Researcher: The target is 50S ribosomal protein L25 from a Gemmatimonadota bacterium: MTMEAKIDLETRTGSGKGGARRLRRTGRVPGVIYGGGGDNVLVSMQARETANLLRAVPVKETVFELSVDGGEVEHARIREVQVHPYRPELIHVDFLRVQPDAAGDD

The starting binder is a nanobody: QVQLVESGGGLVQPGRSLRLSCAASGYTVSSLPNAWYRQAPGKQRELVASISVSGSTKYADSVKGRFTISRDNGKNTVYLQMNSLKPEDTAVYYCNVANNRYWGQGTQVTVSS

In silico complex, binder last:
Amino acid sequence: MTMEAKIDLETRTGSGKGGARRLRRTGRVPGVIYGGGGDNVLVSMQARETANLLRAVPVKETVFELSVDGGEVEHARIREVQVHPYRPELIHVDFLRVQPDAAGDD
Amino acid sequence: QVQLVESGGGLVQPGRSLRLSCAASGYTVSSLPNAWYRQAPGKQRELVASISVSGSTKYADSVKGRFTISRDNGKNTVYLQMNSLKPEDTAVYYCNVANNRYWGQGTQVTVSS
């Protein structure tokens, strides 16, 4: 029923075109965690592993467990995935915080 | 590209043990539930053991108490420890990730005297 999936995230500083380009050169993809009454958190994730994970799950129906800097797991849905128009590359991922019980929606 | 490579299978006598390994690349073994399935000749593939993201395990009744699934995140590898093997355990064993999305090539386990 509910798919379990965990993504290891790292906090990041800086945004904009230069910051995103540097991240992608190191094999990482920028993202943001927002909602749930908490602050927005700028994050990054491993590009190859995340792309393969997202191909493995029904993304719109999955509540992801997010581990930021090795911390306690938070729960989120992916609200938007920006992908390269010509290559299967992730550009940016938006995570919306949810309550664990809300993840039970089918 | 995700790759799952099983190893550790072989021909063993009843009562002996084997440890199967599933080395993963292209994904992190702790990110998704992992499972071992097996398929005996002429039968459908069946779930043997699974381990959730949180580490909770489940086993088929036929292997409970004899088989243990585990993973080593440092080696990005999932294991199936198979003790007290029986001829009924003869099958090709498959490593699986994410509800049947990624599969290994399988490793043969034959339990025979």
């Amino acid at each position: 029923m509910t798919m379990e999936a965990k993504i290891d995230l790292e906090t990041r500083t800086g945004s904009g075109k230069g910051g995103a380009r540097r991240l992608r050169r190191t094999g990482r993809v920028p993202g943001v965690i927002y909602g749930g009454g908490g602050d927005n958190v700028l994050v990054s994730m491993q590009a190859r592993e995340t792309a393969n994970l997202l191909r493995a799950v029904p993304v719109k129906e999955t509540v992801f467990e997010l581990s930021v800097d090795g911390g306690e797991v938070e729960h989120a849905r992916i609200r938007e995935v920006q992908v390269h128009p010509y290559r299967p590359e992730l550009i940016h991922v938006d995570f919306l915080r949810v309550q664990p019980d809300a993840a039970g929606d089918d | 590209q995700v790759q799952l490579v099983e190893s550790g299978g072989g021909l063993v006598q009843p009562g002996r043990s084997l440890r199967l390994s599933c080395a993963a690349s292209g994904y992190t073994v702790s990110s998704l539930p992992n499972a071992w399935y097996r398929q005996a000749p002429g039968k459908q593939r069946e779930l043997v053991a699974s381990i959730s993201v949180s580490g909770s395990t489940k086993y088929a009744d036929s292997v409970k108490g004899r088989f243990t699934i585990s993973r080593d995140n440092g080696k990005n590898t999932v294991y199936l420890q198979m003790n007290s093997l029986k001829p009924e355990d003869t099958a090709v064993y498959y490593c699986n990730v994410a509800n049947n999305r990624y599969w290994g090539q399988g490793t043969q386990v034959t339990v025979s005297s």

With each chain numbered sequentially, how does it sit?

Modeller: All structures and binding effects here are predictions and may be mistaken. The nanobody spans a target strand and helix. On the strand, its CDR1 residue S31 hydrogen-bonds to the K6 backbone, and P33 rests against E4. V53 in CDR2 touches E4 and K6, and N99 in CDR3 touches M3. The binder's L32 lies between strand residue A5 and helix residue L53. Along the helix, its G26 and Y102 hydrogen-bond with N52, and R101 with the R55 backbone.

Researcher: Take that as the parent sequence. What does G26S+S30W do?

Modeller: It is a predicted loss, with no reliable placement on the target. G26 had a backbone hydrogen bond to the target's N52, while S30 only grazed K6. Losing glycine's flexibility or adding tryptophan's bulk could each disturb CDR1.

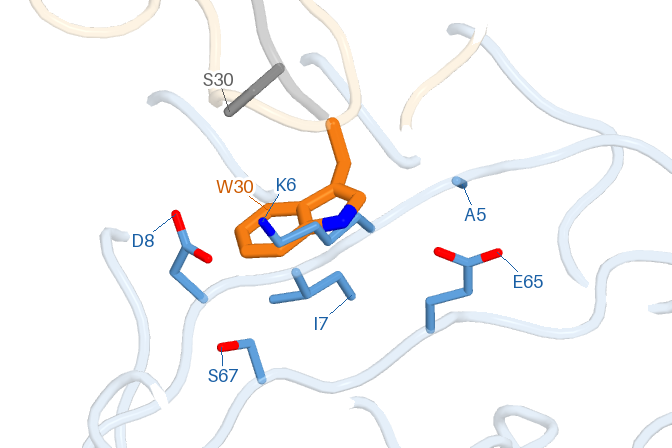
S30W overlaid on the parent's pose near target K6, D8 and E65, with the old side chain gray, the new one orange and target residues blue. Each close-up shows one of several predicted models, with close polar atoms joined by dashes; the discussion ignores those that don't recur across predictions.

Researcher: And N99M+Y102L, in CDR3?

Modeller: Predicted binding is about unchanged, so the parent stays. Methionine reaches the target's M1 as well as M3, but leucine loses tyrosine's hydrogen bond to N52 and most of its contact with A56. The binder's R101 moves from A56 to P58. These effects may cancel.

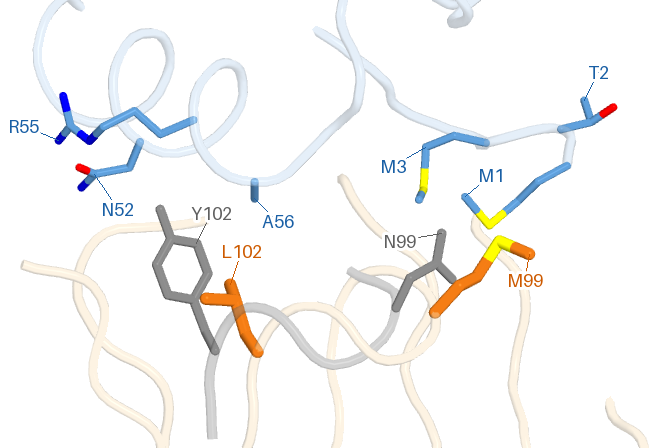
N99M+Y102L with target M1, M3, N52 and A56.

Researcher: What about V53T+N99R?

Modeller: This is more likely to bind, by the model, and becomes the parent sequence. Threonine keeps valine's contacts and adds hydrogen bonds to the target's E4 and E65, while arginine trades contact with M3 for a salt bridge to E4. Both plausibly suit this acidic patch, though their contributions cannot be separated. Elsewhere, the binder's S31 gains contact with L53 and A98 with M3, while V2 and G26 loosen from N52.

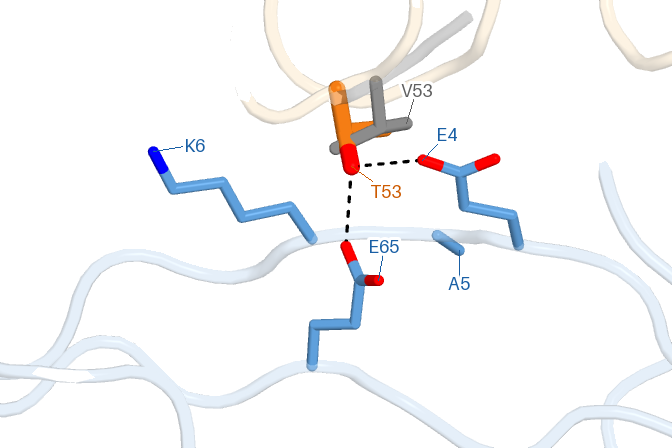
V53T with target E4, K6 and E65.

Researcher: How does S52Y+R99H fare?

Modeller: It is a much poorer predicted binder, with no dependable pose. Histidine, shorter and mostly neutral, is unlikely to keep R99's salt bridge to the target's E4. Tyrosine might also crowd the spot where CDR2's S52 just brushed E4.

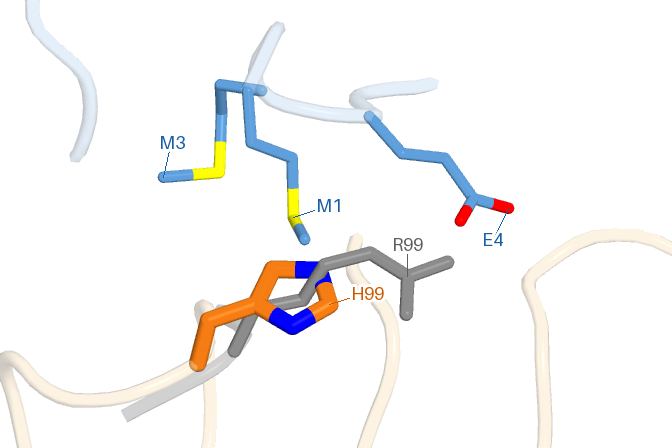
R99H overlaid on the parent's pose near target M1, M3 and E4.

Researcher: What happens with N100G?

Modeller: That gives a predicted gain and is carried forward. Neither residue holds a lasting contact with the target, so contacts do not explain it. Glycine may let CDR3 bend more comfortably between R99 and R101.

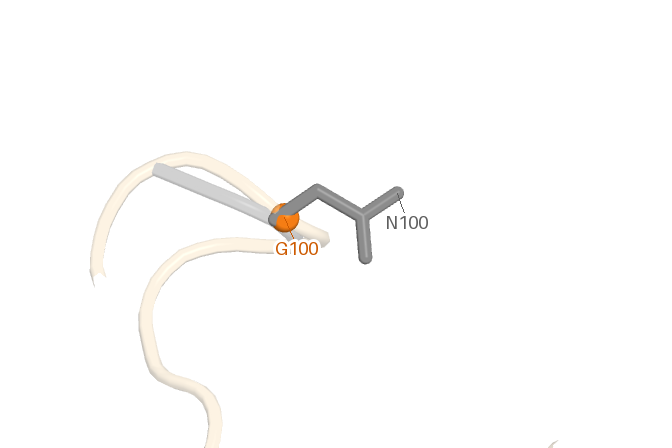
N100G, with no target residue near enough to draw.

Researcher: And the step N34H+S52D?

Modeller: The result is a better predicted binder, and both mutations join the parent sequence. Position 34 in CDR1 has no stable target contact either way, and aspartate, like serine, only skims the target's E4. The cause is unclear, particularly with one acid now near another.

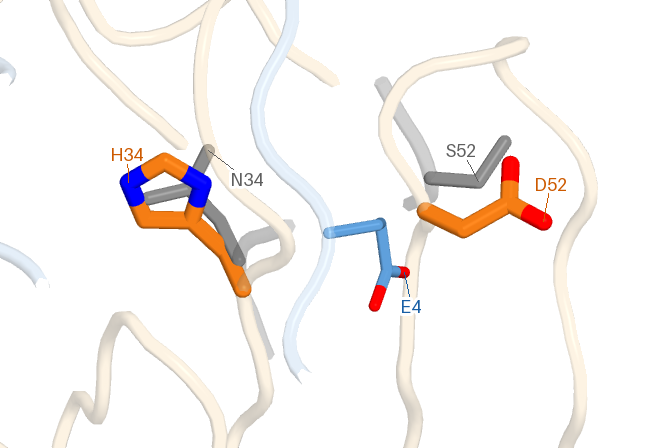
N34H+S52D with target E4.

Researcher: What comes of L32V+Y102F?

Modeller: A large predicted loss, and no convincing pose. L32 nestled against the target's A5 and L53, and valine has less reach. In this parent, Y102 rests on A56 and hydrogen-bonds to its backbone, but phenylalanine lacks the hydroxyl. This step cannot say which matters.

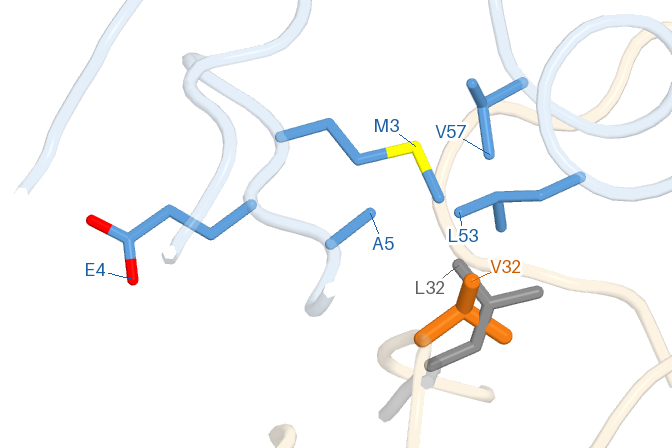
L32V with target A5, L53 and V57.

Researcher: How about G26Q?

Modeller: It is about as likely to bind, by the model, and is not kept. Glycine and glutamine both just graze the target's N52, suggesting that this position now lies at the interface's margin.

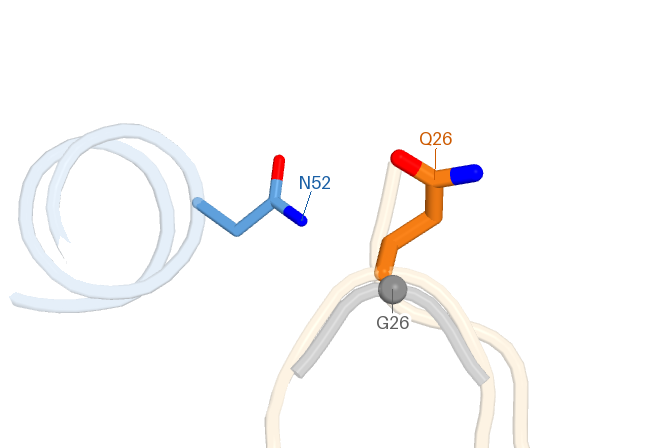
G26Q with target N52.

Researcher: What does R99L+Y102H do?

Modeller: It is far less likely to bind, by the model. Leucine retains M3 on the target but loses arginine's contact with M1 and its salt bridge to E4. Histidine loses the hydrogen bond to A56 and hardly reaches it. The binder's S31 and A98 lose packing too, so both ends of the changed stretch and their surroundings seem to loosen.

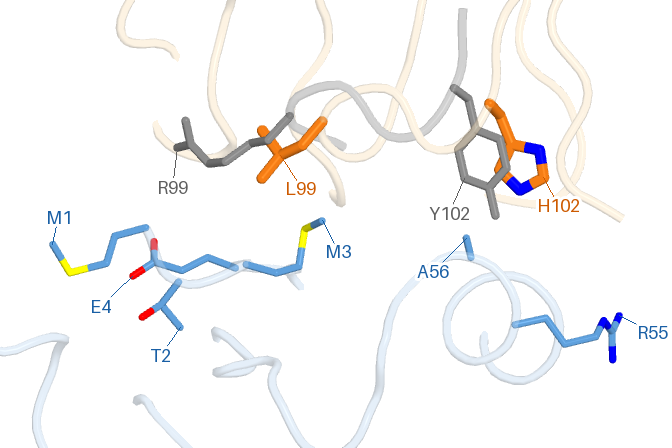
R99L+Y102H with target M1, M3, E4 and A56.

Researcher: And L32V alone?

Modeller: The predicted loss is large, again without a trustworthy pose. This mutation is therefore enough by itself, leaving Y102F's effect unknown. Valine is hydrophobic too, but is shorter and branches beside the backbone, so it probably cannot fill the space between the target's A5 and L53.

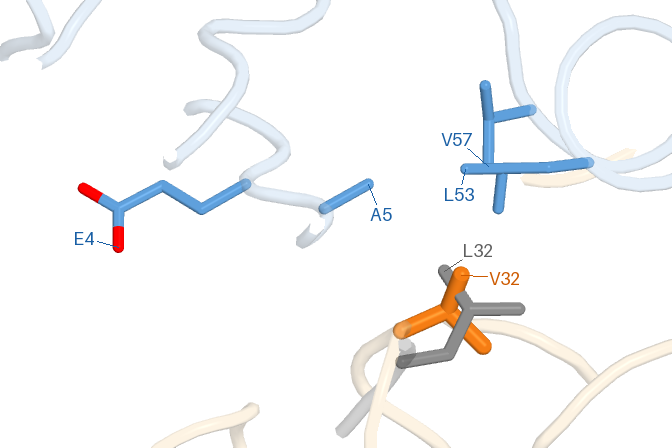
L32V with target E4, A5, L53 and V57.

Researcher: What about R101I?

Modeller: That makes a far poorer predicted binder. Isoleucine lies against the target's P58 just as the parent's arginine does, so the contacts offer no explanation. Arginine's length or charge may matter.

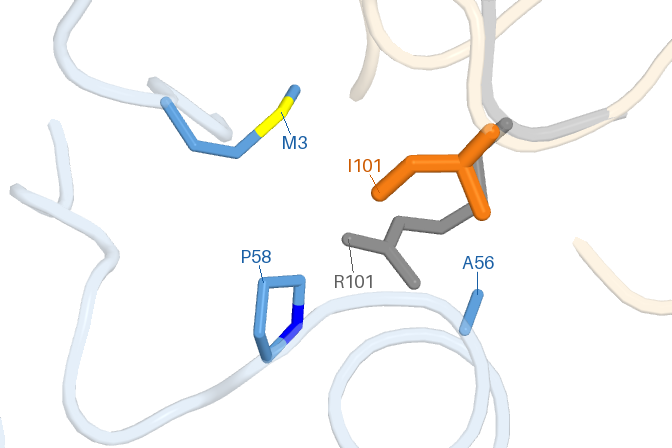
R101I with target M3, A56 and P58.

Researcher: How does A98F+R101A compare?

Modeller: It brings a large predicted loss. Phenylalanine touches the target's E4, A5 and V57 in place of alanine's M3, while alanine at 101 gives up P58. Losing arginine may be enough to account for this, so the ring cannot be judged separately.

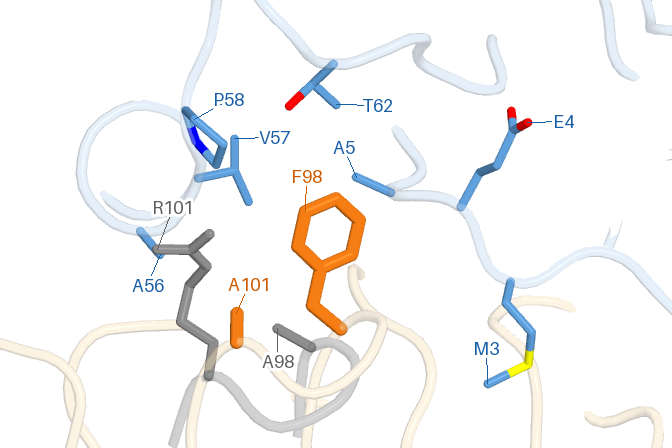
A98F+R101A with target M3, E4, A5, V57 and P58.

Researcher: And S30I+T53P?

Modeller: By the model, it is much less likely to bind, and its placement is unresolved. T53 leaned on the target's K6 and hydrogen-bonded to E65. Proline has no hydroxyl and constrains the backbone, though isoleucine could also interfere where S30 brushed K6.

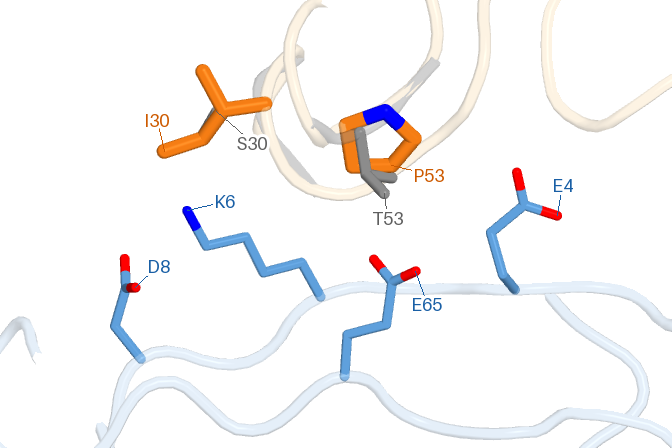
S30I+T53P overlaid on the parent's pose near target E4, K6 and E65.

Researcher: What happens with S30T?

Modeller: There is no clear predicted change, and the parent stands. Threonine touches the target's K6 as lightly as serine did, so the extra methyl seems to make little difference.

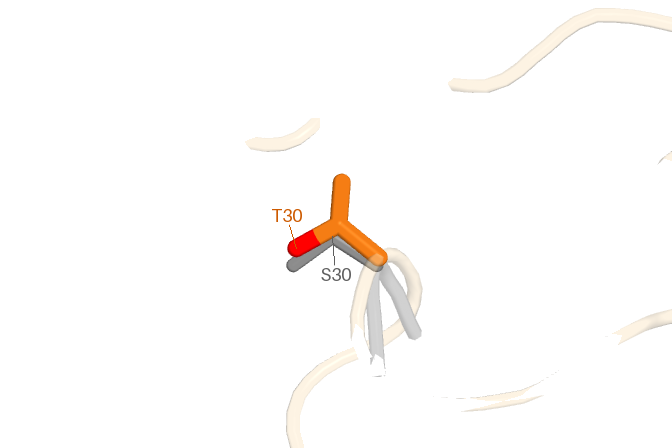
S30T, with no target residue near enough to draw.

Researcher: What about G26L+D52Q?

Modeller: This is a poorer predicted binder. Leucine only grazes the target's N52, as glycine did, and glutamine loses aspartate's faint contact with E4. Such small contact changes do not reveal the cause.

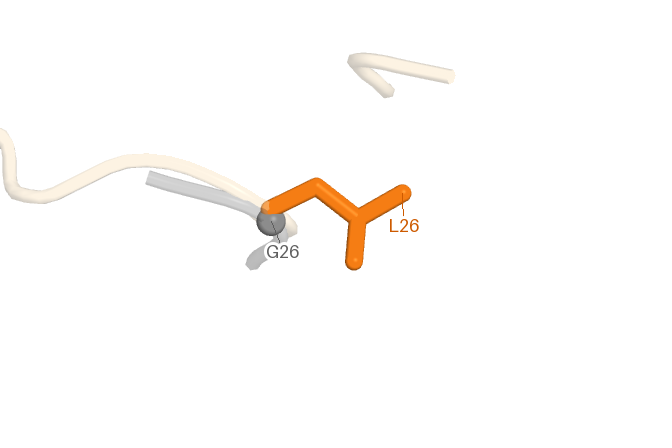
G26L, with no target residue near enough to draw.

Researcher: How does R101G fare?

Modeller: The model sees a large loss. Glycine gives up the target's P58 and scarcely reaches A56. The pose shifts, the binder's S31, T53 and A98 lose packing, and its D52 comes close to the similarly charged E4. Arginine may help hold the whole nanobody in position.

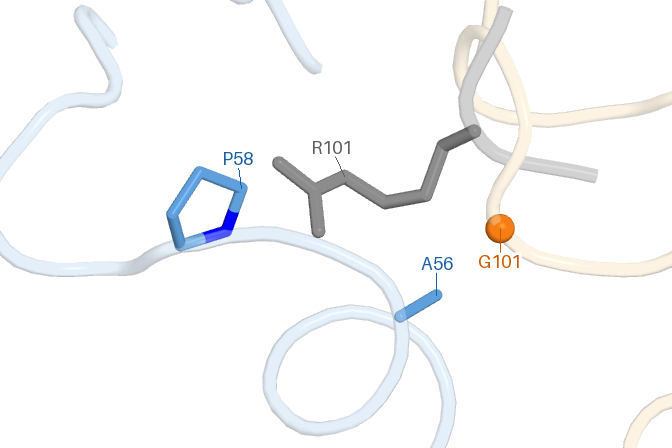
R101G with target A56 and P58.

Researcher: And R101H?

Modeller: It too is far less likely to bind, by the model. Histidine contacts the target's M3 instead of P58. Every replacement tried here is shorter than arginine and lacks its steady positive charge, so either property could be what counts.

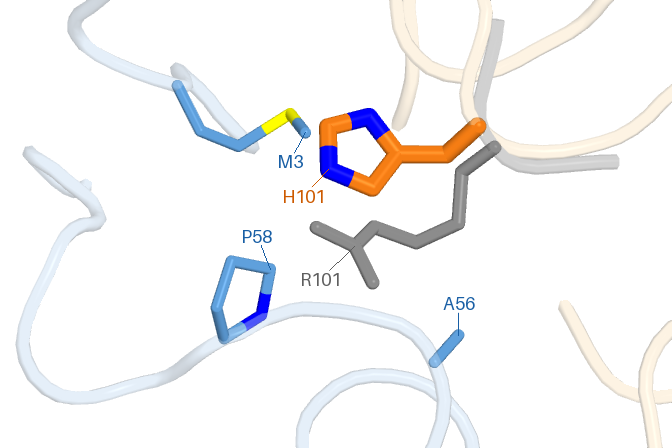
R101H with target M3, A56 and P58.

Researcher: Which design comes out best?

Modeller: The one carrying N34H+S52D+V53T+N99R+N100G. It is a far better predicted binder than the start, with moderate confidence in its interface: QVQLVESGGGLVQPGRSLRLSCAASGYTVSSLPHAWYRQAPGKQRELVASIDTSGSTKYADSVKGRFTISRDNGKNTVYLQMNSLKPEDTAVYYCNVARGRYWGQGTQVTVSS

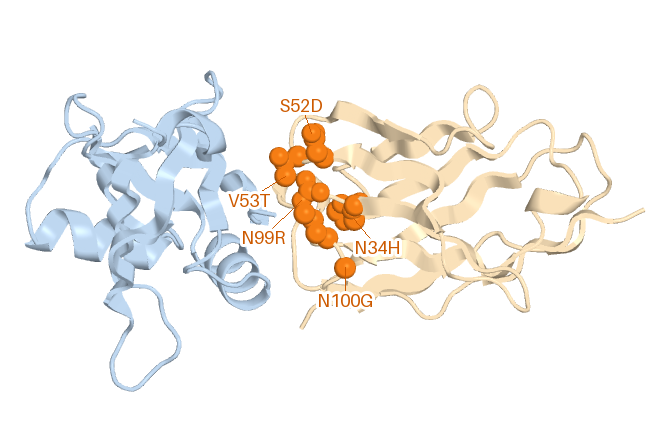
The final complex, with the target pale blue, the binder pale orange and side chains that differ from the start as orange spheres.

Researcher: So what does this target want from a binder?

Modeller: The predictions favor leucine at binder position 32, between the target's A5 and L53, and arginine at 101, beside P58. Single mutations support both. Along the strand, they favor S31 bonding to the K6 backbone, P33 against E4 and A98 against M3. The acidic patch appears to suit a small hydroxyl side chain at 53 for E65 and a long positive one at 99 for E4, while tyrosine at 102 offers a ring and hydrogen bond to A56. Evidence for those three comes from paired mutations.

Glycine at 100 and the H34 and D52 pair are also favored, for reasons the contacts leave open. Positions 26 and 30 accept glutamine and threonine respectively without predicted benefit. The predictions argue most clearly against shortening L32 or replacing R101, and more tentatively against bulk at 30 or 52, proline at 53, or giving up the salt bridge to E4.